Sequence changes in a nanobody modelled against a Zymoseptoria tritici PH domain-containing protein

The target was a PH domain-containing protein from Zymoseptoria tritici, possibly a single domain of it, and the binder was a nanobody. All structures and binding outcomes described here were computed rather than measured.

Target sequence: MASLRDDHESKPSLSAMFSNFTSADVTKWLENMEALLIQAQGYLMDSITTPDQHTQAEQRQMQDANQKFKLAKIAAARAGYLPGGEPDGRSQAELHQEMVELLEQLMTTIMLVSETAQVRRVAMVGSRSDGK

Starting nanobody sequence: QVQLQESGGGSVQPGGSLTLSCAASGYTYRFRLIGWFRQAPGKENEGVAAIISGNGFTTYADSVKGRFTISRDNAKDTVYLRMNSLKPEDTAIYYCASKVVDLVTLRALDYWGQGTQVTVSS

Folding the sequences together gives this model.
């Protein structure tokens, strides 16, 4: 039975998954996101060899994903979850919240790029092998 | 639409075990996150464990590491949370939840089950 999540309470958020990450969890998460990003990049580079009307939009999606990955790493380092971060005057609570938001944004962006690239890759393979 | 159905909740004594199941249907995209979240009375929603389809990444809250195990049966499209060494602090409503990307709107959509009660008491 479907139930409304937002009766008169705050909507639950999947970002709660990230709030309890340790440094090891952050490292493992970012490694997994990087692997998906590399896979998506490979699929989209294959589609560039036969460009069409969607190629620039896909390139911008890939650029955004790469930027989000970099920003998430910087935020995690500033919050003390990765090495090499420098303090910037914000409180630990503020740094932690920024990291949590960027980890979730990164997941969303990687999901978008990965699905777009997979759909594009299947269409290209199908055009070459099934229709030809 | 994605639909999530939890089962396996109940009452146990401290030190006991339960396994929760989350049966999922309606996915149209390959990449998705499925996880377990819990809410005790008067407390905020807490992430417990999550798994990403496709590469099997798992993560756990510190409070449950070593006691809880998340796993997935891809053939049944079902995610499990095996809970061992249960403590009164684990008493909560447990929710299965999933994040899915909609390629038409370019937005992430969150889906939640109805919840299943787990009670750990003497």
């Amino acid at each position: 039975m479907a139930s409304l999540r937002d009766d008169h309470e705050s909507k639950p958020s999947l970002s709660a998954m990230f709030s309890n990450f340790t440094s090891a969890d952050v490292t493992k998460w970012l490694e997994n996101m990087e692997a998906l990003l590399i896979q998506a990049q490979g699929y989209l580079m294959d589609s560039i060899t036969t460009p069409d009307q969607h190629t620039q939009a896909e390139q911008r999606q890939m650029q955004d994903a790469n930027q989000k990955f970099k920003l998430a790493k910087i935020a995690a380092a500033r919050a003390g979850y990765l090495p090499g971060g420098e303090p910037d005057g914000r409180s630990q609570a503020e740094l932690h919240q920024e990291m949590v938001e960027l980890l979730e944004q990164l997941m969303t962006t990687i999901m978008l790029v990965s699905e777009t690239a997979q759909v594009r890759r299947v269409a290209m393979v199908g055009s070459r092998s099934d229709g030809k | 639409q994605v639909q999530l159905q939890e089962s396996g909740g109940g009452s146990v004594q401290p030190g006991g075990s339960l396994t929760l199941s989350c049966a999922a249907s309606g996915y149209t995209y390959r990449f998705r996150l499925i996880g377990w979240f819990r809410q005790a009375p008067g407390k905020e929603n807490e992430g417990v464990a999550a798994i990403i389809s496709g590469n099997g990444f798992t993560t756990y809250a510190d409070s449950v590491k070593g006691r809880f195990t998340i796993s997935r049966d891809n053939a049944k499209d079902t995610v499990y949370l095996r809970m061992n060494s249960l403590k009164p602090e684990d008493t909560a409503i447990y929710y299965c939840a999933s994040k899915v990307v909609d390629l038409v709107t370019l937005r992430a959509l969150d889906y939640w089950g109805q919840g299943t009660q787990v009670t750990v008491s003497s």

Residues are numbered sequentially along each chain, without an antibody numbering scheme. The starting design lay across a largely helical surface. In CDR1, nanobody Tyr29, Arg30 and Phe31 gathered around target Glu115, while Leu33 met Met17 and Met107. In CDR2, Ile52 and Phe57 rested on target Trp29, and Asn55 hydrogen-bonded to Asn32. CDR3 covered target Met111 and Leu112, its Lys99 forming a salt bridge with Glu104. From the framework, Phe37 and Trp112 contacted target Leu14, and Lys65 paired with Asp25. Each mutant was made from, and compared with, the best design so far, termed the reference.

1. Binding was evaluated for Y29H with L33I, which together hurt predicted binding. Nanobody Tyr29 had lain against target Glu115, and Leu33 against Met17 and Met107. The mutant could not be placed reliably on the target. Isoleucine branches nearer the backbone than leucine and may have fitted the methionines poorly, but this pair could not separate the two changes.

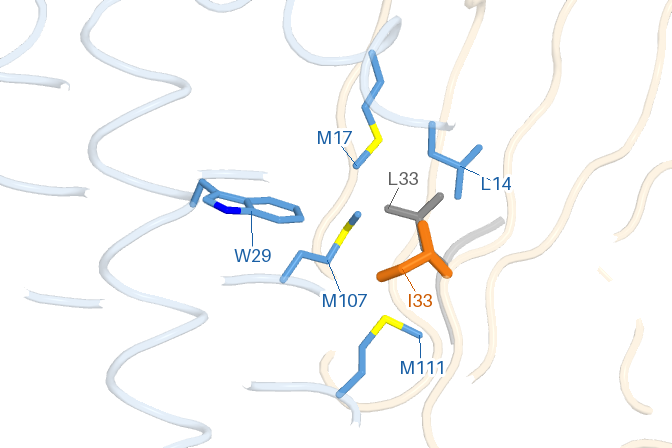
The L33I site near target Met17 and Met107, with the old side chain gray, the new one orange and target residues blue. Dashes in these pictures mark polar contacts in a single prediction; only those that persist from model to model count as bonds in the text.

2. The D110N mutant's predicted affinity for the target decreased. Nanobody Asp110 had touched target Leu14 and sat near the like charge of Glu104. A neutral amide might have been expected to relieve that repulsion, yet no dependable binding arrangement emerged. The contacts did not explain the loss.

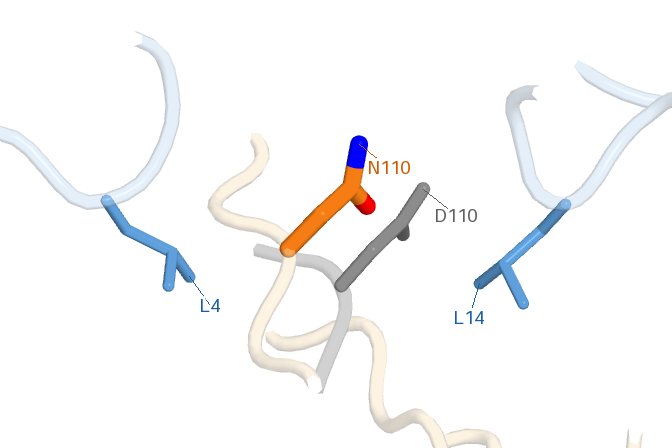
The D110N change beside target Leu4 and Leu14.

3. The main finding for F57V with V101S was a predicted weakening of the interaction. Nanobody Phe57 had covered target Lys28, Trp29 and Asn32, and Val101 had met Met111 and Leu112. The mutant's placement was uncertain. Both changes removed nonpolar surface, so either could have contributed.

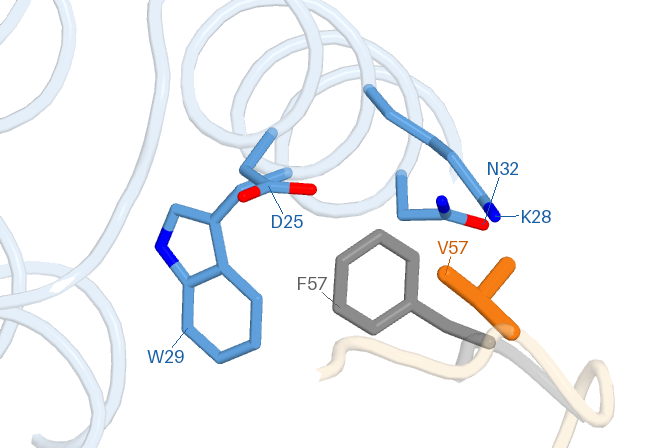
F57V, with the mutant overlaid on the earlier design's pose, near target Lys28, Trp29 and Asn32.

4. By the model's reckoning, the mutant carrying I52M and A108G was a far stronger binder than the reference. Nanobody Ile52 had contacted target Trp29, whereas Met52 reached Met33 and Met111. Position 108 only grazed target Thr108 before and after. The long, flexible methionine plausibly fitted better between the helices, although an effect of glycine on the CDR3 loop could not be excluded. Both changes entered the reference.

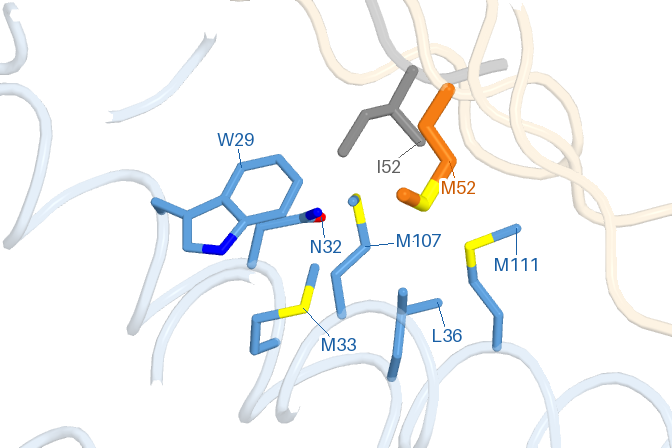
The I52M change among target Trp29, Met33 and Met111.

5. F31V and L106I, evaluated together, neither helped nor hurt predicted binding. Nanobody Phe31 had reached target Leu36, Ser114 and Gln118; valine met Met111, Ser114 and Glu115 instead, keeping the backbone hydrogen bond to Glu115. Ile106 contacted target Leu112 as leucine had. The salt bridge from nanobody Lys99 to Glu104 disappeared without evident net cost. Neither change was retained.

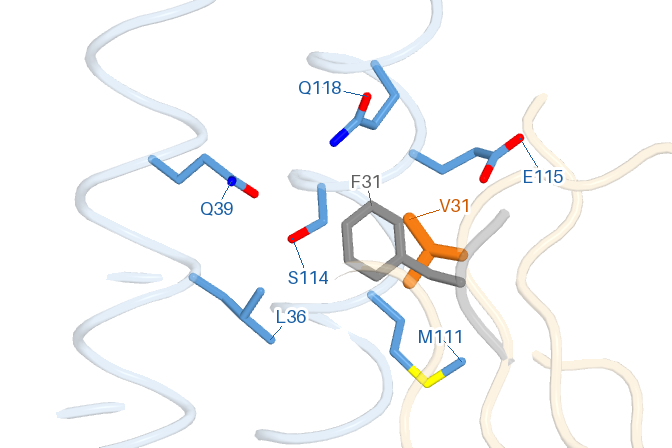
The F31V change near target Leu36, Met111, Ser114 and Glu115.

6. With G54I, computed affinity increased. Nanobody Gly54 had made no consistent contact, and isoleucine only brushed target Leu36, Gln39, Ser114 and Gln118. Meanwhile, nanobody Phe31 exchanged its contact with Gln118 for one with Met111. The added bulk may have settled Phe31 against the nonpolar surface, making the benefit partly indirect. This mutant became the reference.

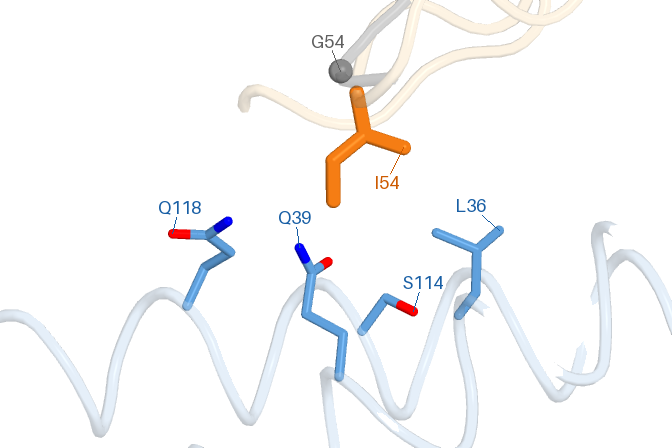
The G54I change facing target Leu36, Gln39, Ser114 and Gln118.

7. N55L combined with F57L was predicted to weaken the interaction greatly. Nanobody Asn55 had hydrogen-bonded to target Asn32, beside the contacts of Phe57 with Lys28, Trp29 and Asn32. No trustworthy complex was obtained. Leucine supplies neither a hydrogen-bonding side chain nor a flat aromatic face, and either loss might have mattered.

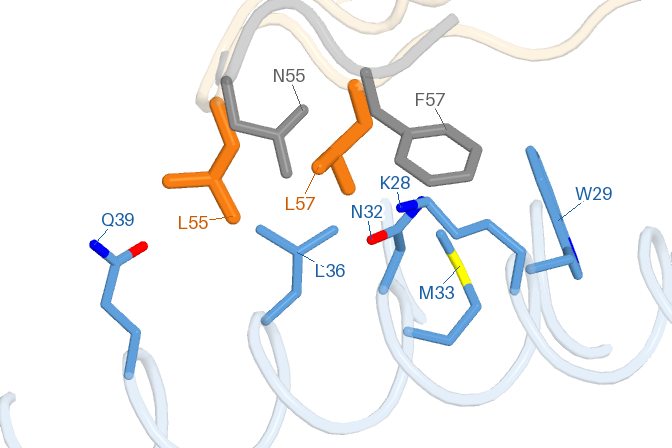
The F57L and N55L changes near target Lys28, Trp29 and Asn32.

8. The model rated the mutant with R32Y and A50T a stronger binder than the reference. Nanobody Tyr32, like arginine before it, scarcely reached target Met111. Thr50 kept alanine's contact with Met17, and nanobody Thr59 gained one with Trp29. Threonine may have filled the space beside Met17 more fully, though its contribution was not isolated. Both changes were carried forward.

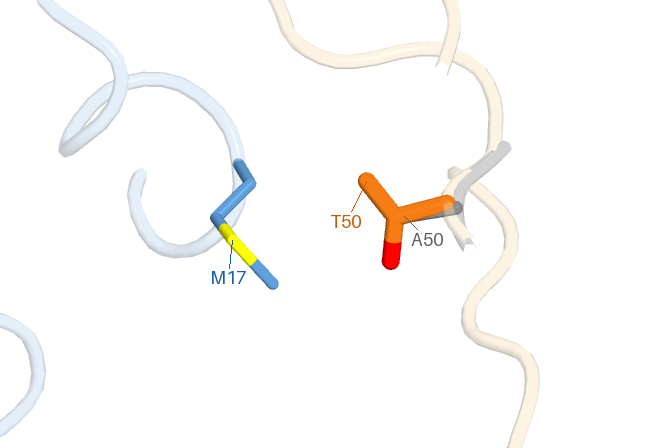
The A50T change against target Met17.

9. Y29H, evaluated alone, neither helped nor hurt predicted binding. Nanobody His29 stayed against target Glu115 and added a hydrogen bond to it, while Met52 lost contact with Leu36. The new bond brought no net gain, and the reference stood. This tolerance pointed to L33I as the likelier liability in the first mutant, although the background had since changed.

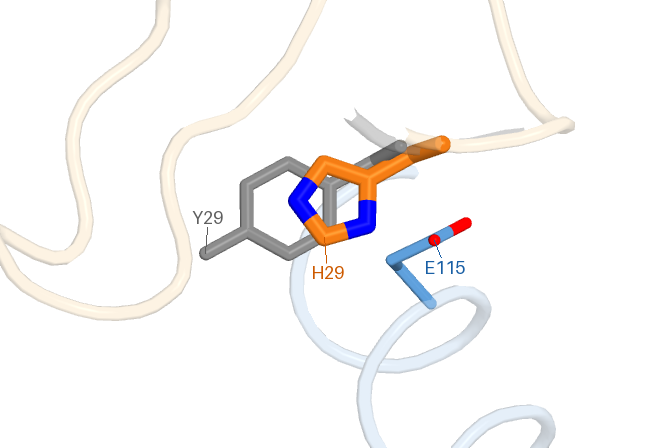
The Y29H change beside target Glu115.

10. Predicted affinity fell sharply with R30S and M52D. Nanobody Ser30 preserved the backbone hydrogen bond to target Glu115. Asp52, however, gave up methionine's contacts with Trp29, Met33 and Leu36 for a hydrogen bond to Asn32, and nanobody Trp112 shifted from Ser13 to Lys11. A short, charged side chain at a nonpolar patch was the more plausible cause, though arginine's positive charge near Glu115 was also lost.

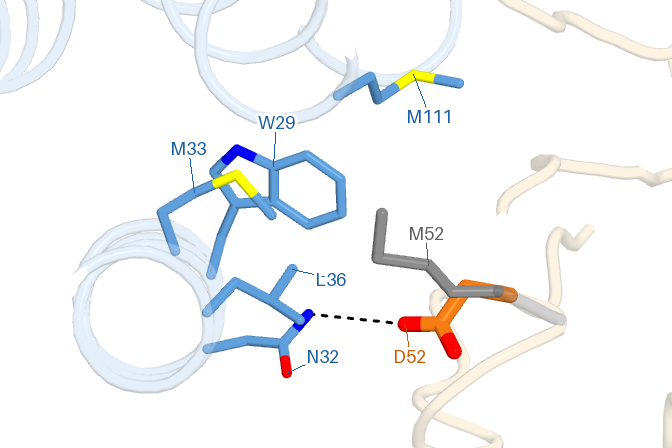
The M52D change near target Trp29, Asn32, Met33 and Leu36.

11. The chief result for F57N with S98T was a much weaker predicted interaction. Nanobody Asn57 hydrogen-bonded to target Asn32 but did not reproduce the ring's packing across Lys28, Trp29 and Asn32. Position 98 remained marginal to target Leu14. The nanobody shifted, separating its Tyr29 from Glu115, Phe31 from Leu36 and Met52 from Trp29. This suggested that Phe57 helped hold the orientation, though S98T could have contributed.

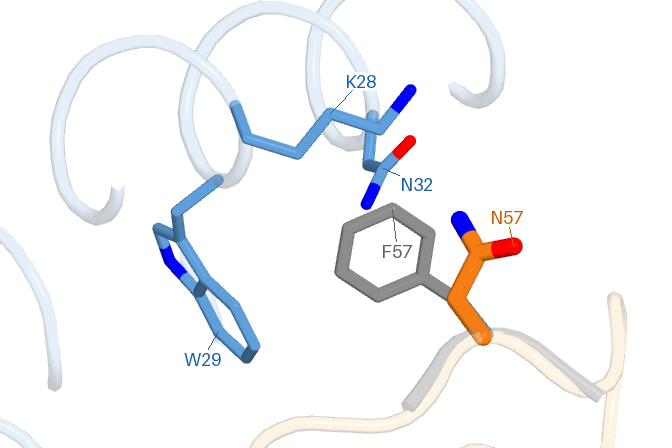
The F57N change near target Lys28, Trp29 and Asn32.

12. In the model's estimate, the mutant with T50A and V101P was a weaker binder than the reference. The restored nanobody Ala50 still met target Met17. Pro101 kept valine's contacts with Met111 and Leu112 but not with Glu115. Nanobody Phe31 left Leu36 and Met111 for Glu115, while Ile54 gained Leu36 and Lys99 packed against Glu104. Proline may have constrained CDR3 unfavorably, or reversing A50T may have surrendered an earlier gain.

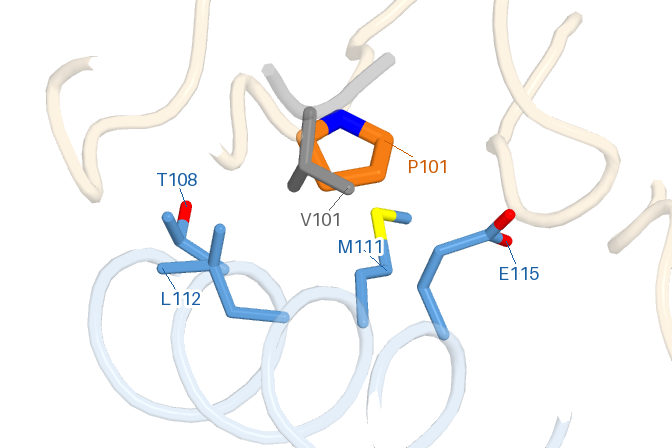
The V101P change near target Met111, Leu112 and Glu115.

13. Binding was evaluated for F57W with D110Q, which hurt it severely in the prediction. Nanobody Trp57 kept contact with target Asn32 but not Lys28 or Trp29, while Gln110 still touched Leu14. Nanobody Lys99 gained Thr108, but Tyr29 left Glu115, Met52 left Leu36, and Asn55 lost its hydrogen bond to Asn32. The larger ring apparently fitted poorly, although D110N had been unfavorable alone and the similar D110Q might share responsibility.

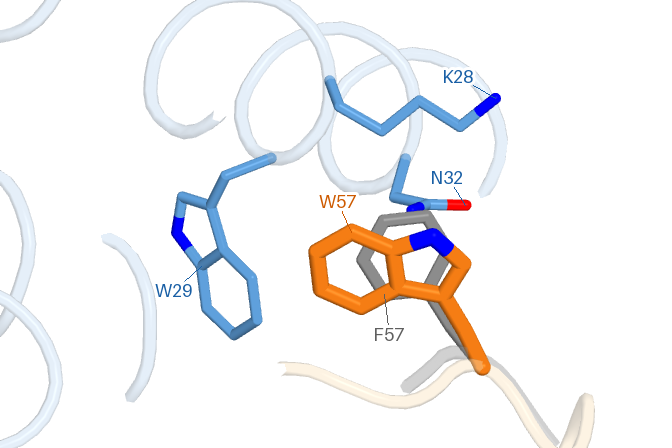
The F57W change near target Lys28, Trp29 and Asn32.

14. The modelled affinity of the mutant bearing N55L and D102Y decreased steeply. Nanobody Leu55 traded the hydrogen bond with target Asn32 for contact with Leu36, which Met52 no longer reached. Position 102 stayed at the fringe of target Leu112. With Phe57 intact this time, the lost hydrogen bond was the likelier explanation.

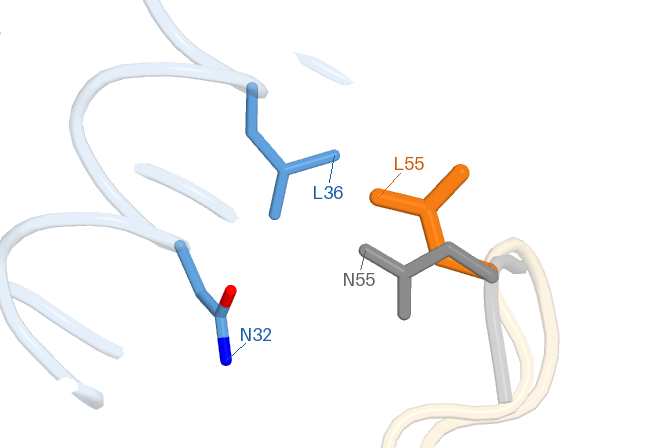
The N55L change between target Asn32 and Leu36.

15. N55Q with S98T was predicted to weaken the interaction considerably. Nanobody Gln55 retained an amide but lay against target Leu36 instead of bonding to Asn32, and Thr98 hardly reached Leu14. The contact of nanobody Tyr29 with Glu115 and the salt bridge from Lys99 to Glu104 also disappeared. Asparagine's exact length may have mattered, although S98T, present in another much weaker mutant, remained a possible cause.

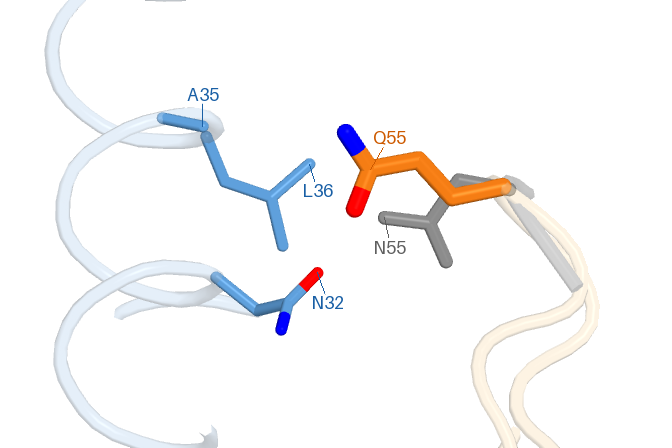
The N55Q change near target Asn32, Ala35 and Leu36.

16. By the model's reckoning, the D102M mutant was about as good a binder as the reference, which was kept. Nanobody Met102, like aspartate, only skimmed target Leu112, and Met52 lost contact with Leu36. This peripheral position apparently did not need its charge, which added to the suspicion on N55L in mutant 14 without clearing the bulkier tyrosine.

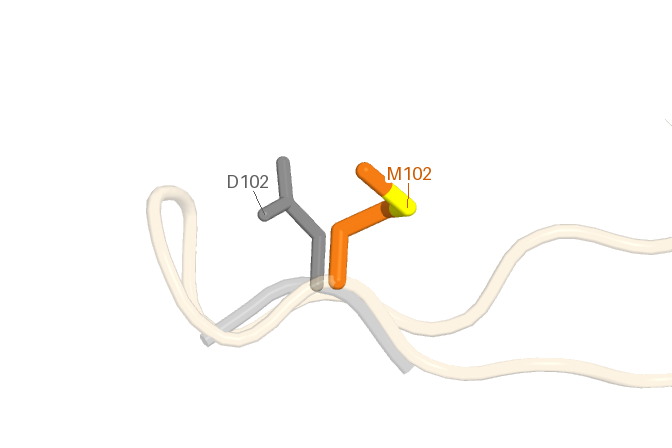
The D102M change, with no target residue near enough to be drawn.

17. Evaluation of D110F showed that it neither helped nor hurt predicted binding. Nanobody Phe110 removed the like-charge pairing with target Glu104 and spread across Pro12, Ser13 and Leu14. Nanobody Gln39 and Asn45 gained Ser10 and Lys11, respectively, but Phe37 moved from Leu14 and Ala16 to Pro12, and Met52 lost Leu36. Gains and losses seemingly offset each other, and the change was not adopted.

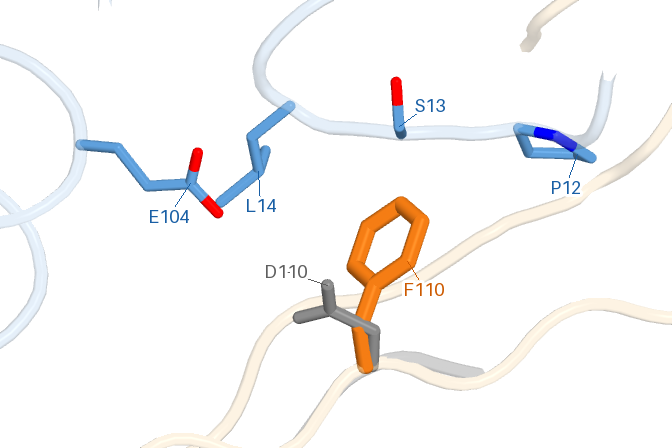
The D110F change near target Pro12, Ser13, Leu14 and Glu104.

The best design overall was mutant 8, which carried R32Y, A50T, I52M, G54I and A108G. It was predicted to bind far better than the starting design, and its interface was modelled with confidence.

Final nanobody sequence: QVQLQESGGGSVQPGGSLTLSCAASGYTYRFYLIGWFRQAPGKENEGVATIMSINGFTTYADSVKGRFTISRDNAKDTVYLRMNSLKPEDTAIYYCASKVVDLVTLRGLDYWGQGTQVTVSS

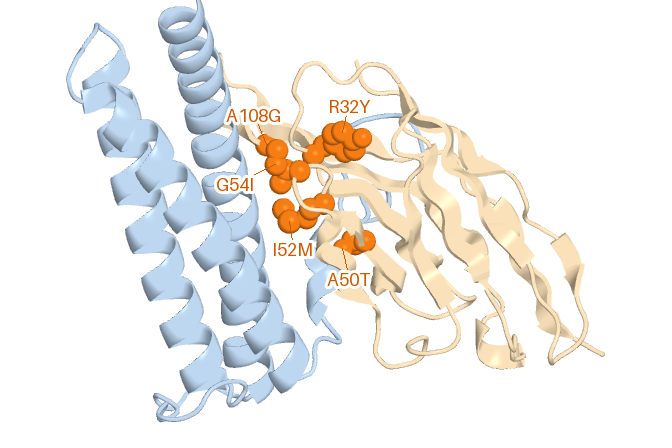
The final complex, with the target pale blue, the nanobody pale orange and side chains differing from the start as orange spheres.

The predictions favored nonpolar coverage of the target's helices, with precisely placed polar contacts. In CDR2, this meant a flexible hydrophobic methionine at 52 against target Trp29, Met33 and Leu36, isoleucine over glycine at 54, asparagine at 55 bonding to Asn32, and phenylalanine at 57 across Lys28, Trp29 and Asn32. Every mutant altered at 55 or 57 was predicted to bind less well, though each carried a second change.

Elsewhere, the favored design placed Leu33 and Thr50, the latter gained alongside Tyr32, on target Met17, and Val101 on Met111 and Leu112. Its CDR1 backbone bonded to Glu115, framework aromatics covered Leu14, and Lys65 and Lys99 paired with Asp25 and Glu104. Nanobody positions 29, 31, 102 and 106 tolerated some substitution, while 110 accepted phenylalanine but not asparagine. The predictions argued against a negative charge at 52, smaller or larger side chains at 57, and trading nonpolar packing for an isolated hydrogen bond.